The starting design is a nanobody that lays its three CDR loops against Neuroendocrine-specific golgi family protein P55 (NESP55) from Methylobacterium. The structures and binding effects here are model predictions, and experiments might show otherwise.

Target: MRMFVVTFHKQVSDDTGHERRALQHQVVVPAPSSESAITAGQTLFCEANGLVDWRLRADACDAAEVQEELT

Starting design: QVQLQESGGGLVQAGGSLRLSCAASGTISSNSLMGWYRQAPGKERELVASIARYGYANYADSVKGRFTISRDNAKNTVYLQMNSLKPEDTAVYYCAVLQVAAPGSTRVRSYWGQGTQVTVSS

The predicted pose of the binder on its target:
Amino acid sequence: MRMFVVTFHKQVSDDTGHERRALQHQVVVPAPSSESAITAGQTLFCEANGLVDWRLRADACDAAEVQEELT
Amino acid sequence: QVQLQESGGGLVQAGGSLRLSCAASGTISSNSLMGWYRQAPGKERELVASIARYGYANYADSVKGRFTISRDNAKNTVYLQMNSLKPEDTAVYYCAVLQVAAPGSTRVRSYWGQGTQVTVSS
């Protein structure tokens, strides 16, 4: 079973107009694909924050597969 | 640092049940995945079951319907209820915590217990 880190961000602008990505949440999940990992991560993000839709708190969601060398 | 202590292993006859417990000490991240792996002699270590902080349990196909994972976040403890045990379930069972190495990272750090032997006799 492949492992993924699913990361949620929100784009924000400071008072000078510079954009940055504000980290909203991360989870580690097993999944058969990156697409499945994103779906699982969105469900968990909603559960953790009491949301019906992940887009209420974030703009972007990415999945990155974990390398086999874990220590 | 995270330290893990397994308990509940032993010898049981086929068809029997065991409950494994794993207590974690140290800082457990809200992004963590806790789970159980097993390794039988001559085989690679395999994921048996995992659970995220707020649910989302996952199981190996070979244990679905027989094993149940649960997690008590207040105690930082994960449990594996193993029912209808088979000789093929004989292995050393390891508790693991996987969590993001640092906020915003896509790297994961893993922590492992020492393992507990489960032996299922026919």

Numbering runs sequentially along each chain, not by an antibody scheme. CDR1 lies along the target strand around V28, CDR2 reaches target P30 and the helix bearing A40, L44 and A48, and CDR3 stretches from target Q26 to the C-terminal tail. Each trial mutates the incumbent, the best design so far.

Problem 1. What happens to binding with Y54F and T106D?

Solution. It likely drops sharply. Y54 in CDR2 rests on target A48 and T106 in CDR3 on target A64, but the variant cannot be placed reliably. Losing a hydroxyl or putting a charge beside alanine could each be responsible.

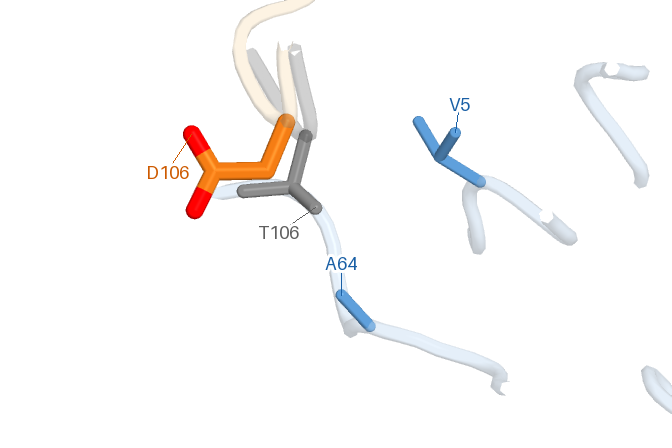
T106D laid onto the earlier pose near target V5 and A64, with the old side chain gray, the new one orange and the target's residues blue. Here and below, any dashes link polar atoms that lie close in one sampled model; the text follows the consensus of the predictions, so the two can differ.

Problem 2. Is the variant with L33S and S50A worse at binding than the incumbent?

Solution. No, it is predicted to be better, and becomes the incumbent. In CDR1, S33 gives up leucine's contact with target P30, keeps M3 and V28, and adds a hydrogen bond to the V28 backbone. In CDR2, A50 meets target M3 and P30, where serine only grazed P30. Framework L47 gains target R2 and M3. Smaller side chains may let the binder settle closer, though neither mutation can claim the credit alone.

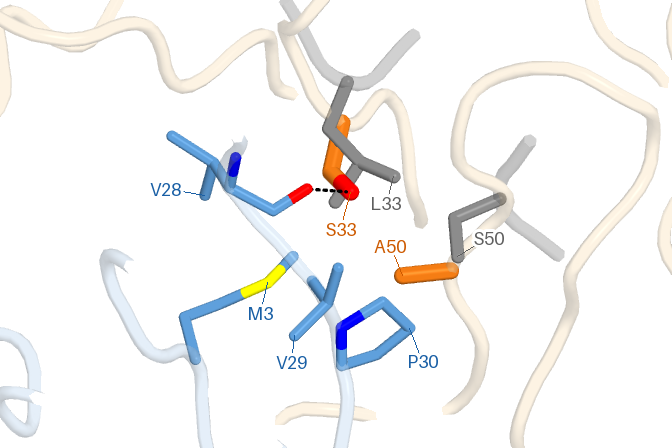
L33S and S50A with target M3, V28, V29 and P30.

Problem 3. Do N31M and P103T make a better or a worse binder?

Solution. A much worse one, by prediction. M31 in CDR1 keeps its backbone hydrogen bond with target V28 and adds H25, while T103 in CDR3 leans on target L23. S33 loses target M3. The contacts explain little; perhaps proline was bracing the loop.

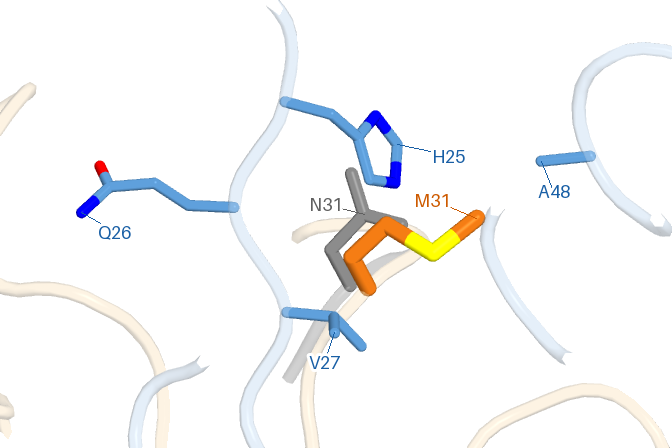
N31M near target H25, Q26 and V27.

Problem 4. With S33W and S105L, is binding tightened or loosened?

Solution. Greatly loosened, the prediction suggests, and no dependable pose emerges. S33 bonds to the target V28 backbone, and S105 in CDR3 bonds through its own backbone to target Q26. Tryptophan plausibly overfills the serine's space, though leucine may contribute.

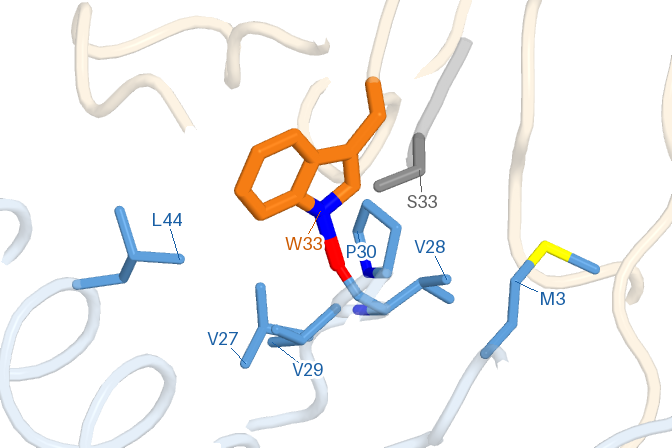
S33W among target M3, V28 and P30.

Problem 5. What happens to binding with N31Q and T106I?

Solution. It likely stays put, so the incumbent stands. Q31 trades target V27 for Q26, bonding to its backbone, and keeps the backbone bond with V28. I106 touches target A64 as threonine does. Both positions seem to have some latitude.

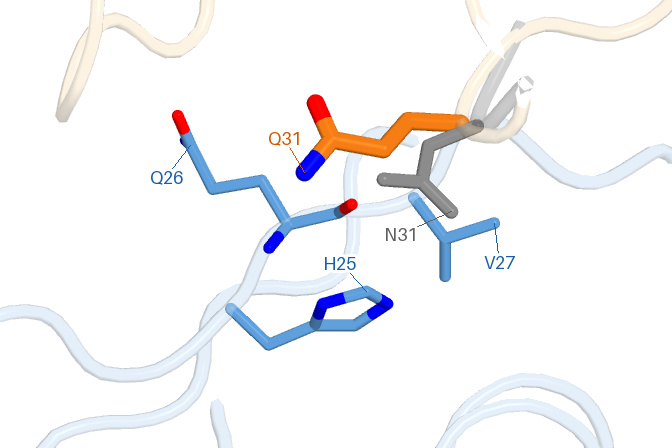
N31Q beside target H25, Q26 and V27.

Problem 6. Is the variant with A50P and Y56V worse at binding?

Solution. Yes, far worse in the model, and the pose shifts. P50 keeps target P30 but loses M3. In CDR2, Y56 spans target P30 and A40, whereas V56 meets L44 and E47. Valine may be too short to bridge strand and helix, and proline may distort the binder's backbone.

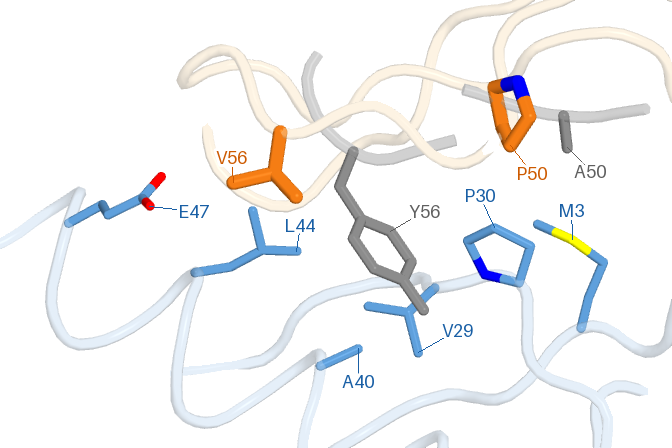
Y56V and A50P with target M3, P30, A40, L44 and E47.

Problem 7. Do N58L and G104P turn this into a better or a worse binder?

Solution. The prediction is a far worse binder. L58 in CDR2 keeps target M1 and P30 and adds A31. In CDR3, P104 loses glycine's backbone bond to target Q26 and merely brushes L23, while T106 leaves target A64. Proline, rigid and lacking an amide hydrogen, is the likelier culprit.

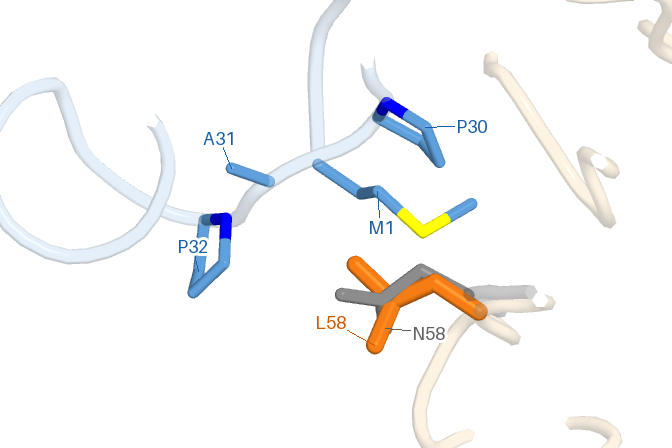
N58L near target M1, P30, A31 and P32.

Problem 8. Do N31I and Q99V tighten or loosen binding?

Solution. Seemingly neither, as modelled, and the incumbent stays. I31 moves from target V27 to Q26 but retains the backbone bond with V28, which needs no particular side chain. Position 99 in CDR3 only skims target V28 either way.

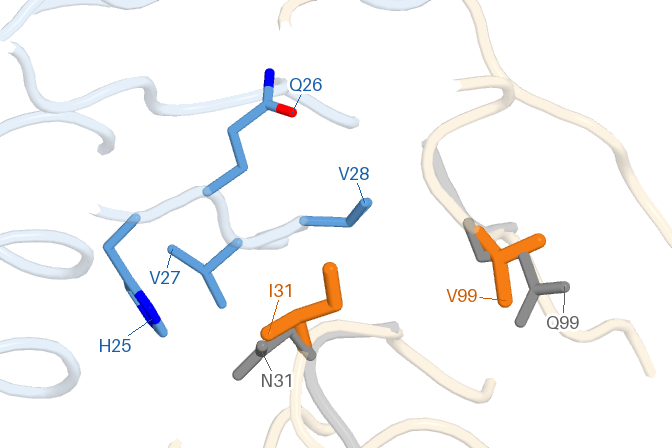
N31I and Q99V along target H25 to V28.

Problem 9. What happens to binding with S29D and V100I?

Solution. It likely goes up, and both mutations are carried forward. In CDR3, V100 touches target Q26, while I100 reaches V5, Q26, V27 and V28. Elsewhere Y56 gains target L44, N58 bonds to the P30 backbone, and A101 meets E69. Position 29 in CDR1 has no lasting contact before or after, so isoleucine filling a largely hydrophobic patch is the natural, though untested, explanation.

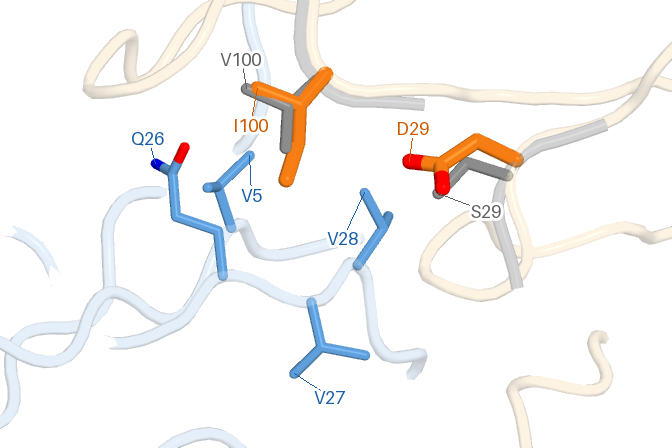
V100I and S29D, with target V5, Q26, V27 and V28.

Problem 10. Is the variant with S33I and A50S worse at binding than the new incumbent?

Solution. Yes, it is expected to be much worse. I33 touches target V28 and P30 but loses M3 and the hydrogen bond. S50 loses target M3 and scarcely reaches P30. This roughly undoes trial 2, apparently misplacing the polar and nonpolar groups.

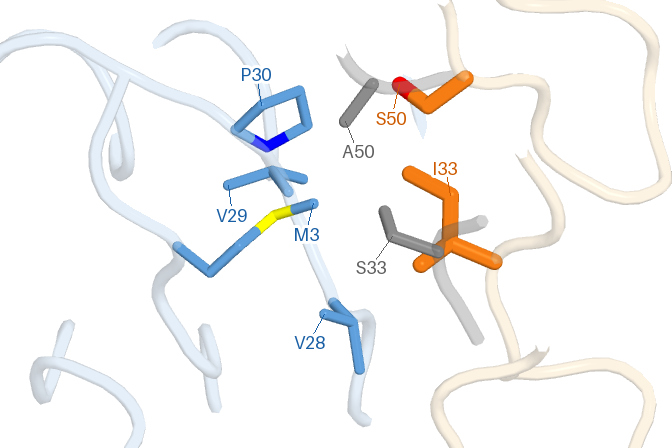
S33I and A50S with target M3, V28 and P30.

Problem 11. Do S33A and V108A give a better or a worse binder?

Solution. A far worse one, computationally, with no trustworthy pose. Alanine removes the hydroxyl at 33. It also trims V108 in CDR3, which rests on target V66 and pairs its backbone with Q67 and E69. Either loss could matter.

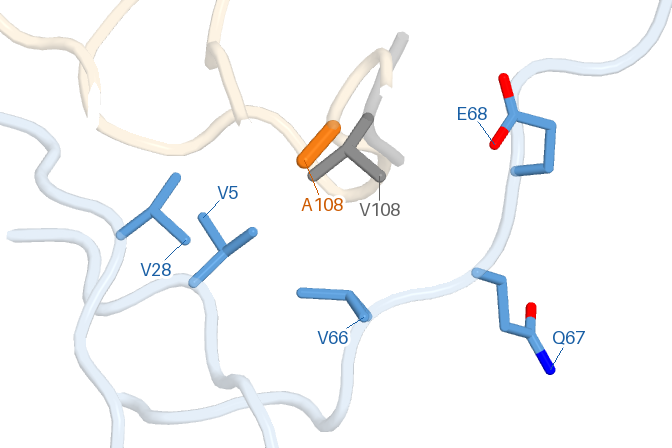
V108A laid onto the earlier pose near target V28, V66 and Q67.

Problem 12. With S33E and T106A, is binding tightened or loosened?

Solution. Much loosened, by the look of the prediction. E33 lies against target V28 and P30, a poor setting for a charge, and lacks serine's hydrogen bond. N31 also loses its backbone bond with target V28. A106 exchanges target A64 for a backbone bond with Q67, which apparently cannot compensate.

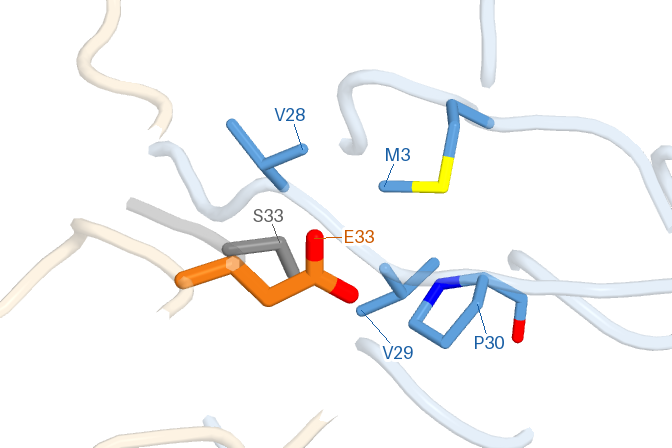
S33E among target M3, V28 and P30.

Problem 13. What happens to binding with Y56E and N58F?

Solution. It likely falls steeply. Tyrosine covers target P30, A40 and L44, whereas E56 sits near target E47, where like charges should repel. F58 touches target P30 and A40 but loses M1 and the bond to the P30 backbone. S33 loses its hydrogen bond too.

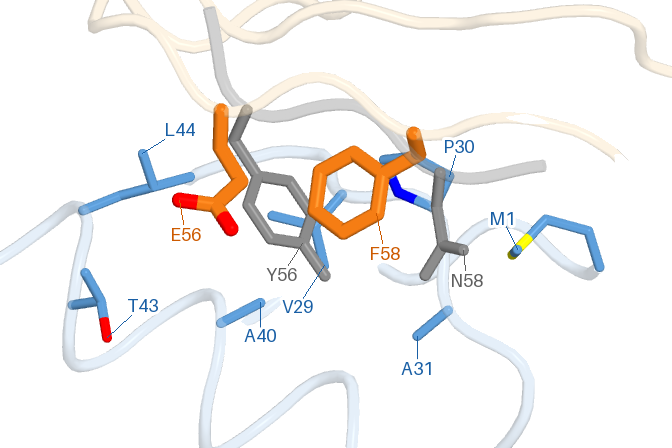
Y56E and N58F near target M1, P30, A40 and L44.

Problem 14. Is the variant with N31T and R109K worse at binding?

Solution. Yes, it is predicted to be worse, though not drastically. T31 shifts from target V27 to Q26 and keeps its backbone bond, like the tolerated Q31 and I31. That casts suspicion on K109 in CDR3, which touches target E69 without arginine's salt bridge.

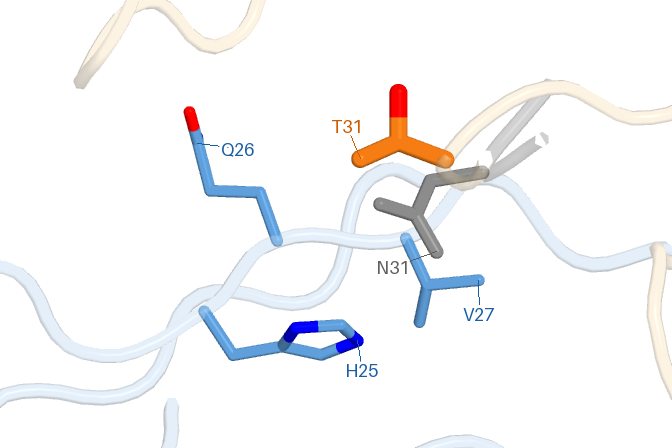
N31T beside target H25, Q26 and V27.

Problem 15. Do S33I and V108I make a better or a worse binder?

Solution. A much worse one, the model says. I33 touches target M3, V28 and P30 but lacks the hydrogen bond. I108 keeps target V66 yet loses the backbone pairing with Q67 and E69. Extra bulk seems a poor exchange for these bonds.

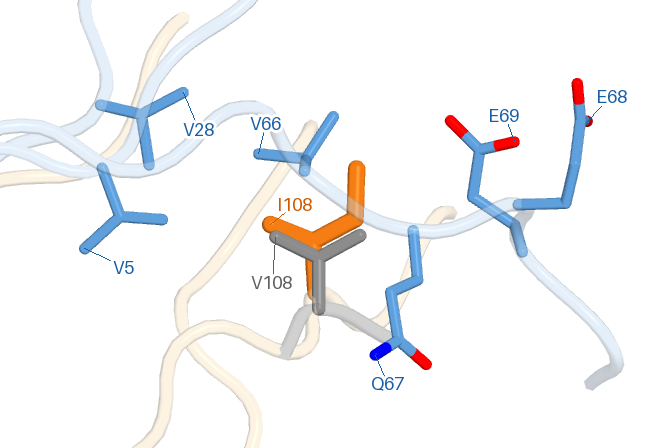
V108I near target V66, Q67, E68 and E69.

Problem 16. Do A101P and V108I tighten or loosen binding?

Solution. They are predicted to loosen it greatly. I108 keeps its backbone pairing here and adds target E68. However, P101 in CDR3 loses target E69, and neighbouring R107 loses its bond to target Q67 and contact with E68. Either mutation may unsettle the loop.

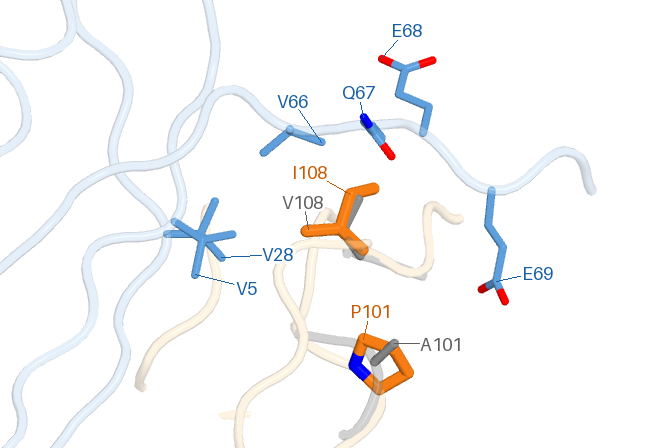
V108I and A101P, with target V66, Q67, E68 and E69.

Problem 17. What happens to binding with A50S and V108I?

Solution. It likely drops sharply. I108 preserves valine's contacts, but S50 loses target M3 and hardly touches P30, and S33 loses M3 and its bond to V28. The contacts implicate position 50, although every variant carrying I108 fares badly too.

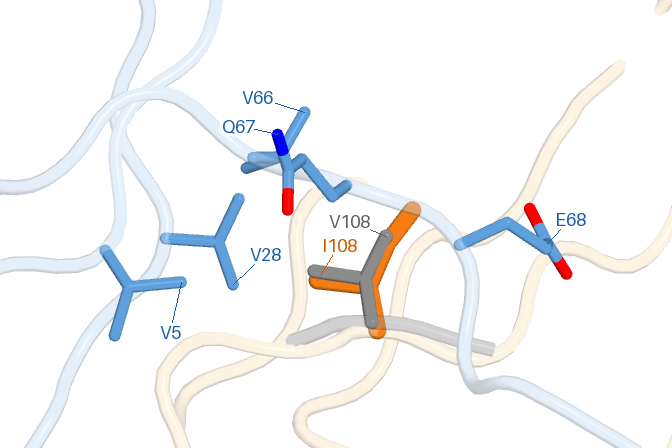
V108I near target V28, V66 and Q67.

The best design overall comes from trial 9. It carries S29D, L33S, S50A and V100I, has a confidently modelled interface, and is predicted to bind better than the start.

Final design: QVQLQESGGGLVQAGGSLRLSCAASGTIDSNSSMGWYRQAPGKERELVAAIARYGYANYADSVKGRFTISRDNAKNTVYLQMNSLKPEDTAVYYCAVLQIAAPGSTRVRSYWGQGTQVTVSS

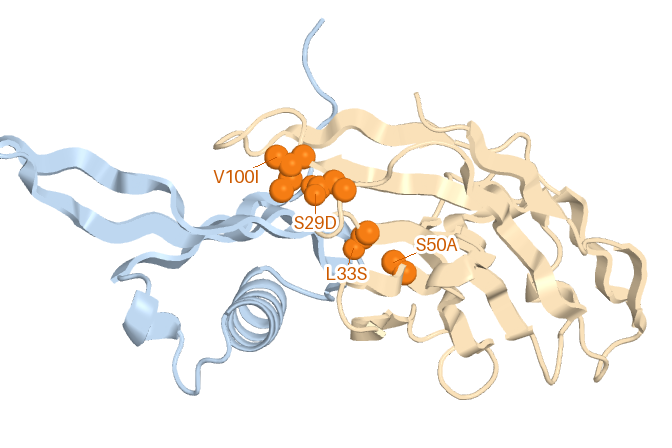
The final complex, target pale blue and binder pale orange, with side chains that differ from the start as orange spheres.

Since mutations always come in pairs, what this target wants remains an inference. The predictions favor small residues against target M3, V28 and P30: a hydrogen-bonding serine at binder position 33 and alanine at 50. They favor isoleucine at 100 against target V5 and V28, tyrosines at 54 and 56 on the helix, and asparagine at 58 by the P30 backbone. Along the target's tail, they favor valine at 108 with its backbone pairing and arginine at 109 opposite E69. Position 31 accepts several side chains while bonding through its backbone to target V28. They disfavor replacing S33, an acid at 56 near target E47, and new prolines at 50, 101 or 104.